# Mutating a nanobody against a WYL domain-containing protein

The target is a WYL domain-containing protein from Nitrospirota, possibly a single domain of it: MVTSYDIWQVVTNAIQETKIVMLSYRKQNGEIVSHQVVPIDILVRMRTDGRRVEYLFGHRLDFPFRERGGRTERSFLLEKILAIRATEHRFHPTEYVDLTSTQPRWFIPRKWAEQIKKVA

The starting nanobody, numbered sequentially along its chain, is: DVQLVESGGGVVQPGGSLRLSCVASGYSIEYSDMGWYRQAPGKEREKVAHITVAGVTTYADSAKGRFTISRDESKNTVYLQMNSLRPEDTAAYYCRAYVFRTGKDYWGQGTLVTVSS

The two are predicted to dock like this:
């Protein structure tokens, strides 16, 4: 059983290294399936009942055609992530976020904008 | 091409055991969720067991405690260990793969399991 702490560590490292993650996720209907996900950030919300909930925000992929478009954005409740690991496959942040203008305020620190400037 | 080939079926007495194998070719099972399904004559195909890439398993109620699904990526193979077999387990057993790259399900041709006295 993976812990919230473990998920935060895997996601943080994957974001910083631009790696696709693989997760096992329990859907609303109880099925447990794998998803390949481009990790973008972790979102933290307070529910109206006062509970703190955490989501992995990212793009769910079916290789290769989902990487090029469509509505792939998904939020995954951390409490429903039963397993997660980084893969050896990388992603290009510019395919998923606009890094040429004002940067979003990220929960998880990353150097994506700097990485683009170094290549240029 | 993705291909799945099942083996290990046969005739066994009630209470016996069998191990089914499903060898995948044309892709690495590292990139698919895998499952075993069965179909008895005149009935719909039903899920028996499922395993994610990370090894998270689920089982039909009828299989819990008796069947174990596992995967061996080095042999590109998924297994179903069936213990305490009952006559109602008699069916054709099919391997299923959901391959992430194609977004499609693939099925083997099946292997027959007969449990009888």
């Amino acid at each position: 059983m993976v812990t919230s702490y473990d998920i935060w560590q895997v996601v943080t490292n994957a974001i910083q290294e631009t790696k696709i993650v693989m997760l096992s996720y329990r859907k609303q209907n109880g099925e447990i399936v794998s998803h390949q996900v481009v990790p973008i950030d972790i979102l933290v919300r307070m529910r109206t009942d006062g509970r703190r909930v955490e989501y992995l925000f990212g793009h769910r992929l079916d290789f290769p055609f989902r990487e090029r478009g469509g509505r792939t954005e998904r939020s995954f409740l951390l409490e429903k992530i039963l397993a997660i690991r980084a893969t050896e496959h990388r992603f290009h942040p510019t395919e998923y976020v606009d890094l040429t203008s004002t940067q979003p305020r990220w929960f998880i620190p990353r150097k994506w904008a700097e990485q683009i400037k170094k290549v240029a | 091409d993705v291909q799945l080939v099942e083996s290990g079926g046969g005739v066994v007495q009630p209470g016996g055991s069998l191990r089914l194998s499903c060898v995948a070719s044309g892709y690495s099972i590292e990139y698919s969720d895998m499952g075993w399904y069965r179909q008895a004559p005149g009935k719909e195909r039903e899920k028996v067991a499922h395993i994610t890439v990370a090894g998270v398993t689920t089982y039909a109620d009828s299989a819990k405690g008796r069947f174990t699904i596992s995967r061996d990526e080095s042999k590109n193979t998924v297994y179903l260990q069936m213990n305490s077999l009952r006559p109602e387990d008699t069916a054709a057993y099919y391997c299923r793969a959901y391959v992430f790259r194609t977004g499609k399900d693939y099925w083997g041709q099946g292997t027959l399991v007969t449990v009888s006295s």

All structures and binding outcomes here are computed predictions, and none comes from an assay.

## 1. Thr58Ile

With Thr58Ile in the binder's CDR2, the modelled interface is plausibly less stable. Thr58 rests against target Ile32, so a greasier side chain looks reasonable, yet the candidate has no reliable bound position. The extra bulk or the missing hydroxyl may be responsible. The starting sequence remains the working design.

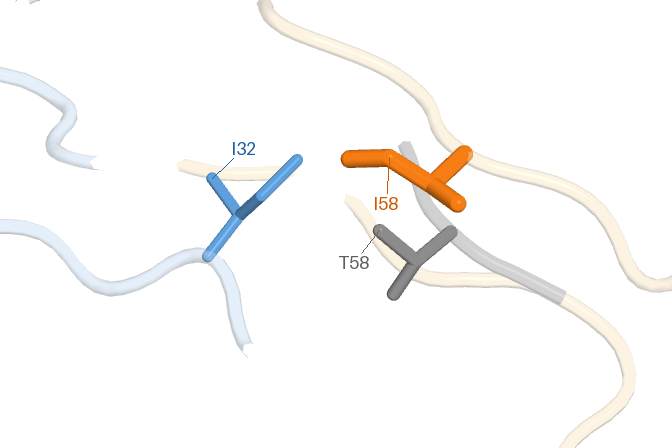
Thr58Ile beside target Ile32, with the old side chain in gray, the new one in orange and target residues in blue. Here and below, any dashes link polar atoms that lie close in one sampled model; the text goes by what most predictions agree on, which may be fewer bonds.

## 2. Thr102Val

Grafting Thr102Val onto CDR3 of the working design is predicted to loosen its grip. Thr102 only grazes target Phe63. Valine keeps the shape while trading the hydroxyl for a methyl, yet the binder can no longer be placed with confidence, hinting that the polar group matters. Threonine stays.

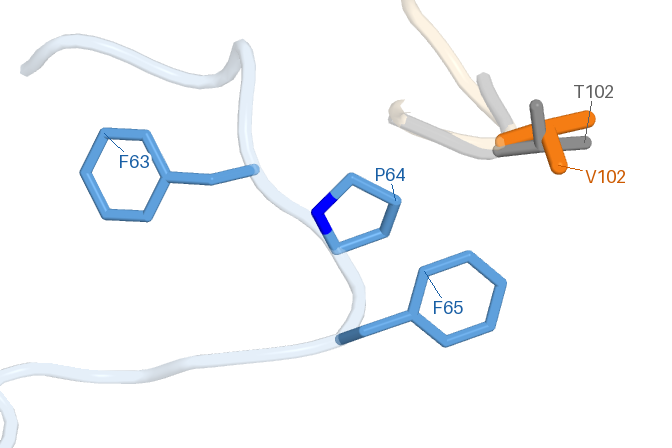
Thr102Val with target Phe63, Pro64 and Phe65.

## 3. Arg101Lys

Under Arg101Lys, also in CDR3, the predicted affinity hardly moves. Both side chains are long and positively charged, and both just brush target Phe63, so the guanidinium group seems to contribute nothing special. The working design keeps arginine.

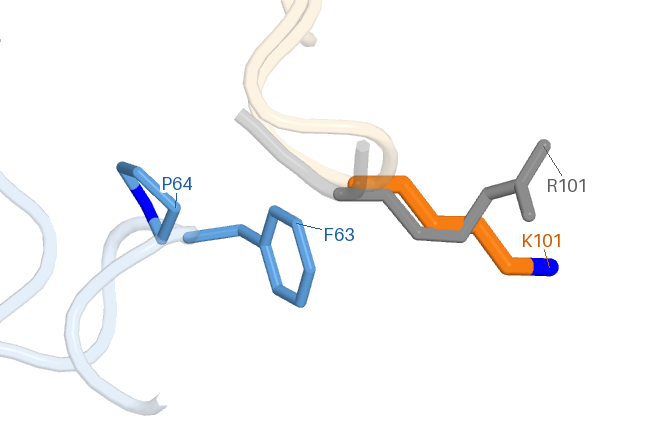
Arg101Lys near target Phe63 and Pro64.

## 4. Tyr98Gly

The Tyr98Gly variant probably binds much less strongly in the model. Tyr98, in CDR3, has only a marginal contact with target Asp62, too little to explain why the docking becomes uncertain. Replacing a ring with flexible glycine may leave the loop poorly supported. The mutation is dropped.

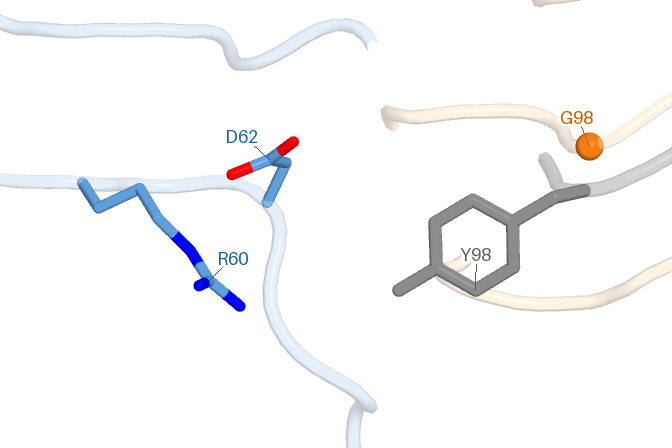
Tyr98Gly with target Arg60 and Asp62.

## 5. Thr102Ala

For binding to the target, Thr102Ala is predicted to be detrimental. The threonine's contact with target Phe63 is slight, but with alanine no dependable complex emerges. Valine and alanine differ in size and both lack the hydroxyl, which suggests that this group helps, perhaps by organizing CDR3. Thr102 is retained.

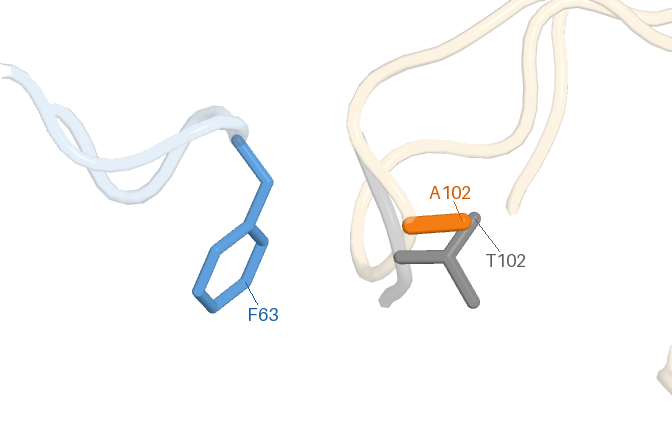
Thr102Ala beside target Phe63.

## 6. Phe100Tyr

After Phe100Tyr, the computed interface is plausibly far less stable. Phe100 reaches from CDR3 to lie against target Met22 and Ser34, whereas the tyrosine candidate has no convincing placement. The added hydroxyl may not fit, or may be buried without a partner to repay the cost of shedding water. The working design is unchanged.

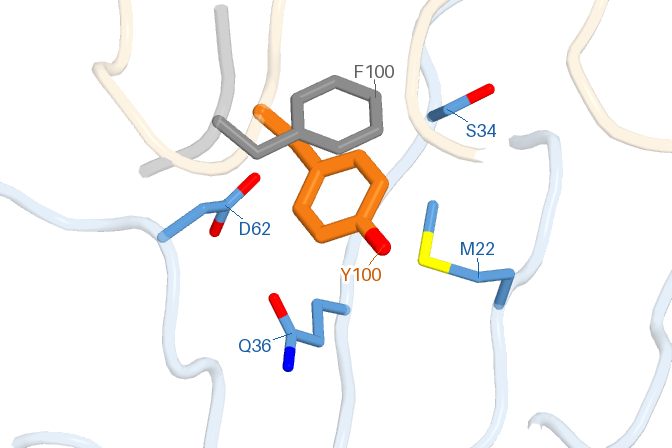
Phe100Tyr among target Met22, Ser34, Gln36 and Asp62.

## 7. Tyr31Arg

Putting Tyr31Arg into CDR1 loosens the predicted grip on the target. Tyr31 lightly touches His89 in a target loop, and with arginine the binding orientation is unresolved. A flexible cation may be a poorer neighbour for histidine than an aromatic ring, though so faint a contact is thin evidence. Tyrosine stays.

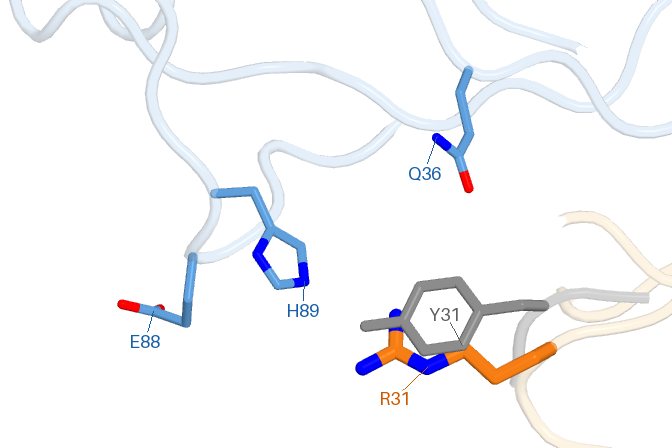
Tyr31Arg near target Gln36, Glu88 and His89.

## 8. Thr52Arg and Tyr98Phe

Under Thr52Arg and Tyr98Phe together, the predicted affinity falls steeply. Thr52, in CDR2, hydrogen-bonds to target Ser24 and nestles against Ser24, Ile32 and Val33, while Tyr98 in CDR3 merely skims target Asp62. The candidate cannot be docked reliably. Crowding by arginine is a natural suspect, but the two effects cannot be separated, and neither mutation is kept.

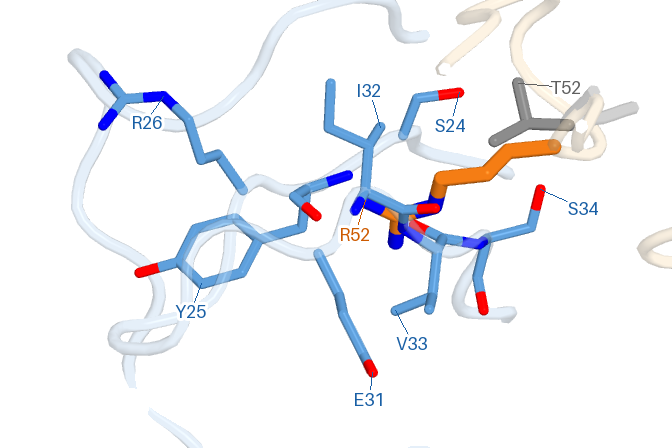
Thr52Arg laid onto the earlier design's pose, with target Ser24, Ile32, Val33 and Ser34.

## 9. Val53Ala

The Val53Ala variant is expected to bind about as strongly as the working design. The backbone of Val53, in CDR2, hydrogen-bonds to target Ser34. With alanine this fades to a slight touch, and binder Thr52 loses contact with target Val33. These interactions appear dispensable in this setting, but removing them brings no gain, so valine remains.

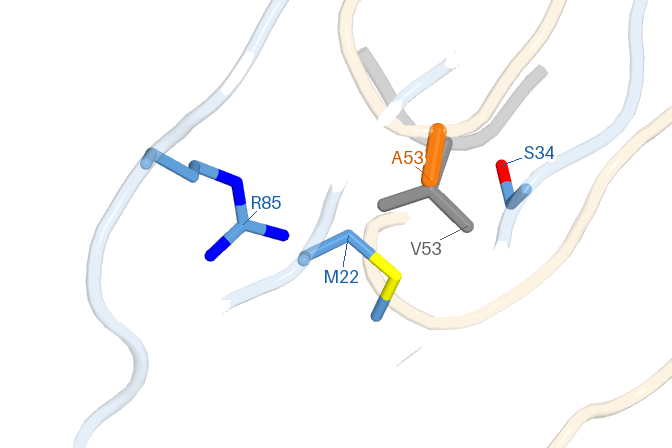
Val53Ala with target Met22, Ser34 and Arg85.

## 10. Glu30Asp and Asp33Leu

The CDR1 pair Glu30Asp and Asp33Leu is predicted to be detrimental to binding. Glu30 is just within reach of target Arg85, while Asp33 sits against target Ser34 and hydrogen-bonds to both its backbone and its side chain. The candidate's position on the target is uncertain. Leucine cannot make those side-chain bonds, a likely cost, although shortening residue 30 may contribute. Both are discarded.

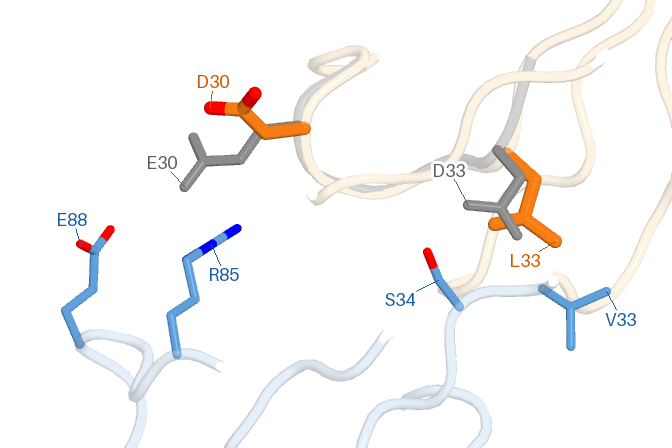
Glu30Asp and Asp33Leu laid onto the earlier design's pose, with target Val33, Ser34, Arg85 and Glu88.

## 11. Val56Ile

The modelled interface after Val56Ile is plausibly more stable. Val56, in CDR2, lies against target Ser24, Ile32 and Leu82, whereas isoleucine is seen to rest only on Ile32. The contacts therefore do not explain the gain, although a slightly larger aliphatic group is chemically suited to this largely nonpolar patch. This candidate becomes the working design.

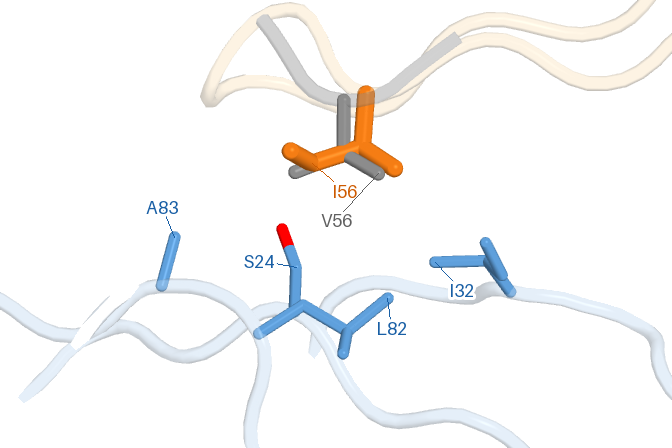
Val56Ile among target Ser24, Ile32, Leu82 and Ala83.

## 12. Thr52Met

Grafting Thr52Met onto the new working design greatly loosens its predicted grip. Threonine offers a hydrogen bond to target Ser24 and a compact surface against Ile32 and Val33. Methionine is longer and has no hydroxyl, and no trustworthy complex results. Together with the arginine candidate, this suggests that the site wants something small and polar. Thr52 stays.

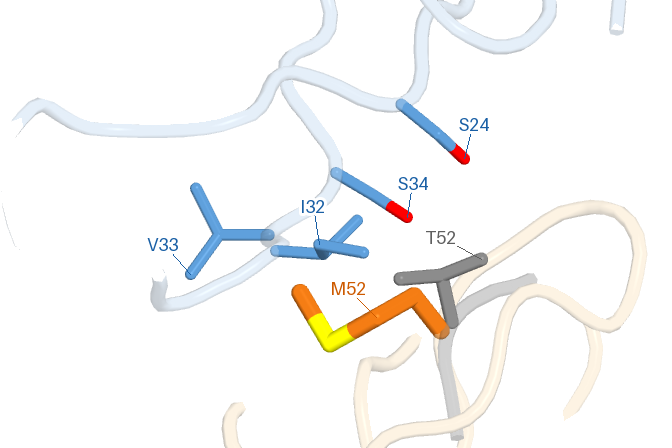
Thr52Met laid onto the earlier design's pose, with target Ser24, Ile32, Val33 and Ser34.

## 13. Asp33Glu and Thr58Val

With Asp33Glu in CDR1 and Thr58Val in CDR2, the computed affinity drops sharply. Asp33 is hydrogen-bonded to target Ser34 and Thr58 leans on target Ile32, but the candidate has no well-defined binding mode. Glutamate may carry the carboxylate past its partner, while valine, like isoleucine earlier, removes the hydroxyl at 58. Either could be responsible, and neither is carried forward.

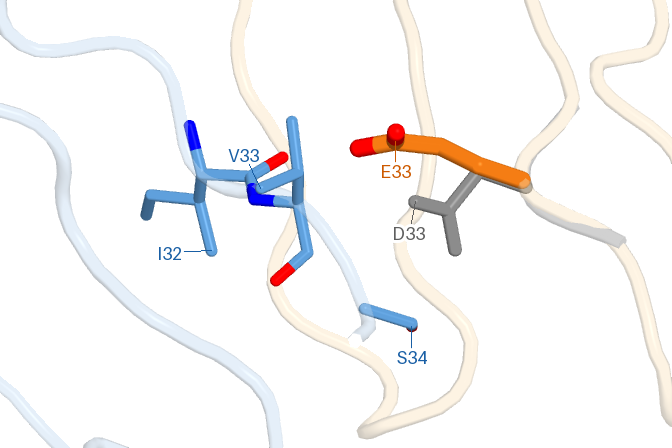
Asp33Glu laid onto the earlier design's pose, with target Ile32, Val33 and Ser34.

## 14. His50Ile

The His50Ile variant probably binds far less strongly, by prediction. In the working design, His50 of CDR2 hydrogen-bonds to the backbone of target Ile32. An isoleucine side chain cannot do that, and confidence in the placement is lost. The exposed backbone of this target strand seems to favor a polar partner, so histidine is kept.

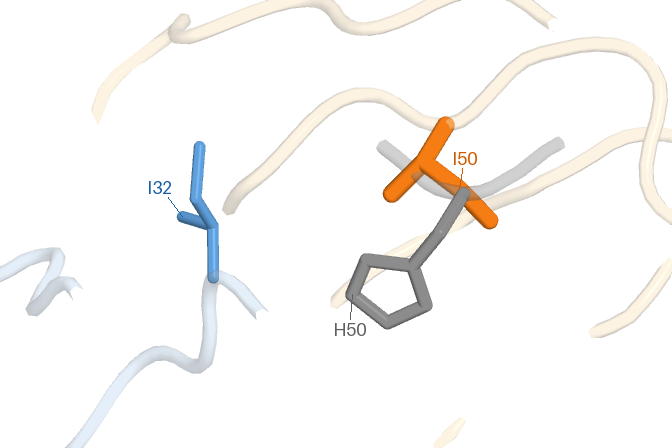
His50Ile beside target Ile32.

## 15. Ala54Asn

For binding, Ala54Asn in CDR2 is predicted to be beneficial. Alanine scarcely reaches target Ser24 and Ala83. Asparagine rests on Ala83 and hydrogen-bonds to Ser24, Arg85 and the backbone of Met22, apparently occupying space that alanine leaves unused.

The neighbours adjust too. Binder Val53 now meets target Met22, and Ile56 gains Leu82 and Ala83, while His50 loses its bond to the Ile32 backbone and Thr52 its packing against Ile32 and Val33. The gains seem to outweigh the losses, and Asn54 enters the working design.

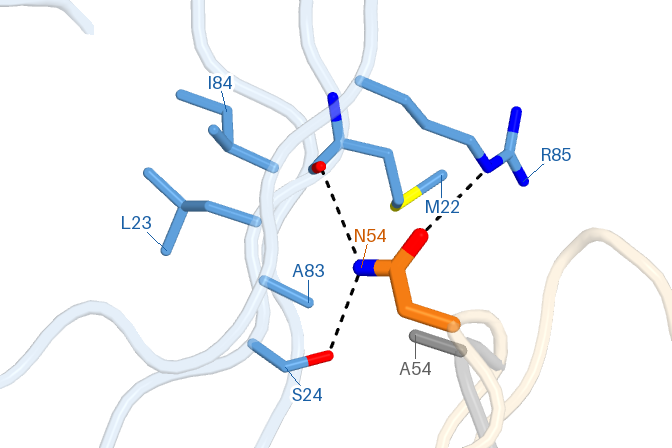
Ala54Asn with target Met22, Leu23, Ser24, Ala83, Ile84 and Arg85.

## 16. Val53Ile

After Val53Ile, the predicted interface is plausibly much less stable. Isoleucine keeps valine's contact with target Met22 and adds packing and a backbone hydrogen bond with Ser34, while binder Thr52 regains target Ile32. Nothing in these contacts accounts for the decline. Since alanine was tolerated in an earlier background, CDR2 may have little room for extra bulk here. Valine stays.

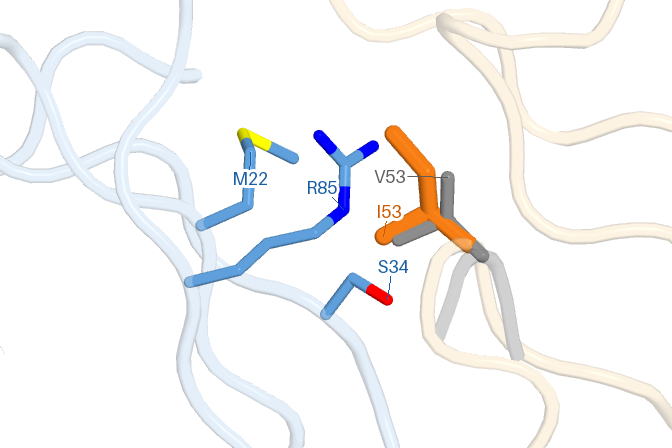
Val53Ile near target Met22, Ser34 and Arg85.

## 17. Asn54Leu and Phe100Leu

Adding Asn54Leu and Phe100Leu to the working design improves its predicted grip. In CDR2, Leu54 gives up asparagine's hydrogen bonds and lies across target Met22, Leu23, Ala83, Ile84 and Arg85. In CDR3, Leu100 keeps phenylalanine's contacts with target Met22 and Ser34, reaches Asp62 and forms a main-chain hydrogen bond with the backbone of Phe63. Binder Thr52 also recovers target Ile32 and Val33, and Val53 its backbone bond to Ser34.

Nonpolar burial may serve position 54 better than polar bonding, and a smaller residue at 100 may let CDR3 approach the target loop. Neither mutation can be credited alone, and both are carried forward.

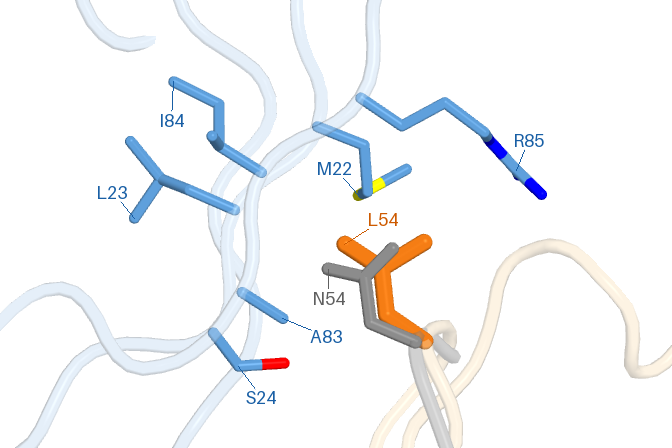
Asn54Leu with target Met22, Leu23, Ser24, Ala83, Ile84 and Arg85.

## 18. Leu54Ile

Under Leu54Ile, the predicted affinity moves far downward. Isoleucine touches the same target residues as leucine, Met22, Leu23, Ala83, Ile84 and Arg85, so the contacts offer no explanation. Shape may matter, since leucine and asparagine both branch at the gamma carbon, whereas isoleucine branches next to the backbone and could strain CDR2. Leucine is retained.

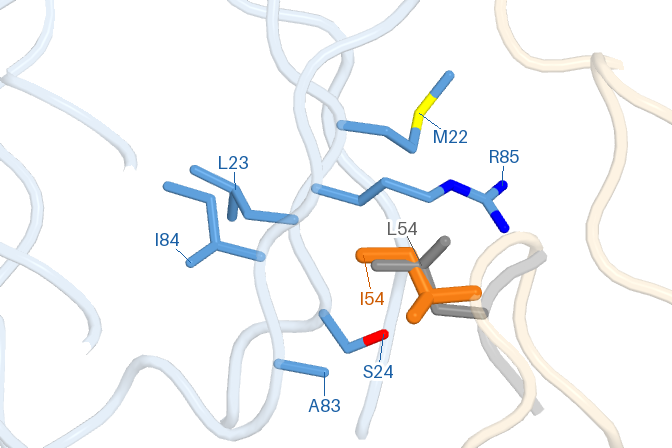
Leu54Ile with target Met22, Leu23, Ser24, Ala83, Ile84 and Arg85.

## The resulting design

The best design overall is candidate 17, which differs from the start by Ala54Leu, Val56Ile and Phe100Leu. Its predicted binding is far better than the starting nanobody's, and its interface is modelled with confidence.

Its sequence is: DVQLVESGGGVVQPGGSLRLSCVASGYSIEYSDMGWYRQAPGKEREKVAHITVLGITTYADSAKGRFTISRDESKNTVYLQMNSLRPEDTAAYYCRAYVLRTGKDYWGQGTLVTVSS

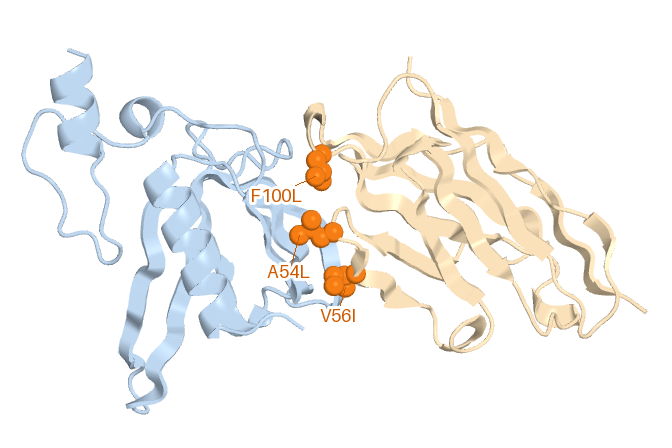
The whole final complex, with the target in pale blue, the binder in pale orange and the side chains that differ from the start as orange spheres.

## What the target wants from a binder

The predictions favor a binder whose CDR2 covers the target's strands with closely fitted aliphatic side chains. In the final model, Leu54 spans target Met22, Leu23 and Ala83 through Arg85, Ile56 covers Ser24, Ile32, Leu82 and Ala83, and Val53 meets Met22 and Ser34. From CDR3, Leu100 connects that same Met22 and Ser34 surface to the target loop at Asp62 and Phe63, though its benefit is seen only alongside Leu54.

They also favor keeping the binder's polar groups beside this patch. Thr52 hydrogen-bonds to target Ser24, His50 to the Ile32 backbone, Tyr31 to His89 and Asp33 to Ser34, although Asp33 is never mutated alone. Threonine is preferred at 58, against target Ile32, and at 102, and Tyr98 is worth keeping despite its slight contact.

The changes to avoid, on these predictions, are long side chains at 52, isoleucine at 50, 53, 54 or 58, valine or alanine at 102, glycine at 98, arginine at 31 and tyrosine at 100. Fit appears to count for more than hydrophobicity or added contacts, since even leucine and isoleucine are not interchangeable at position 54.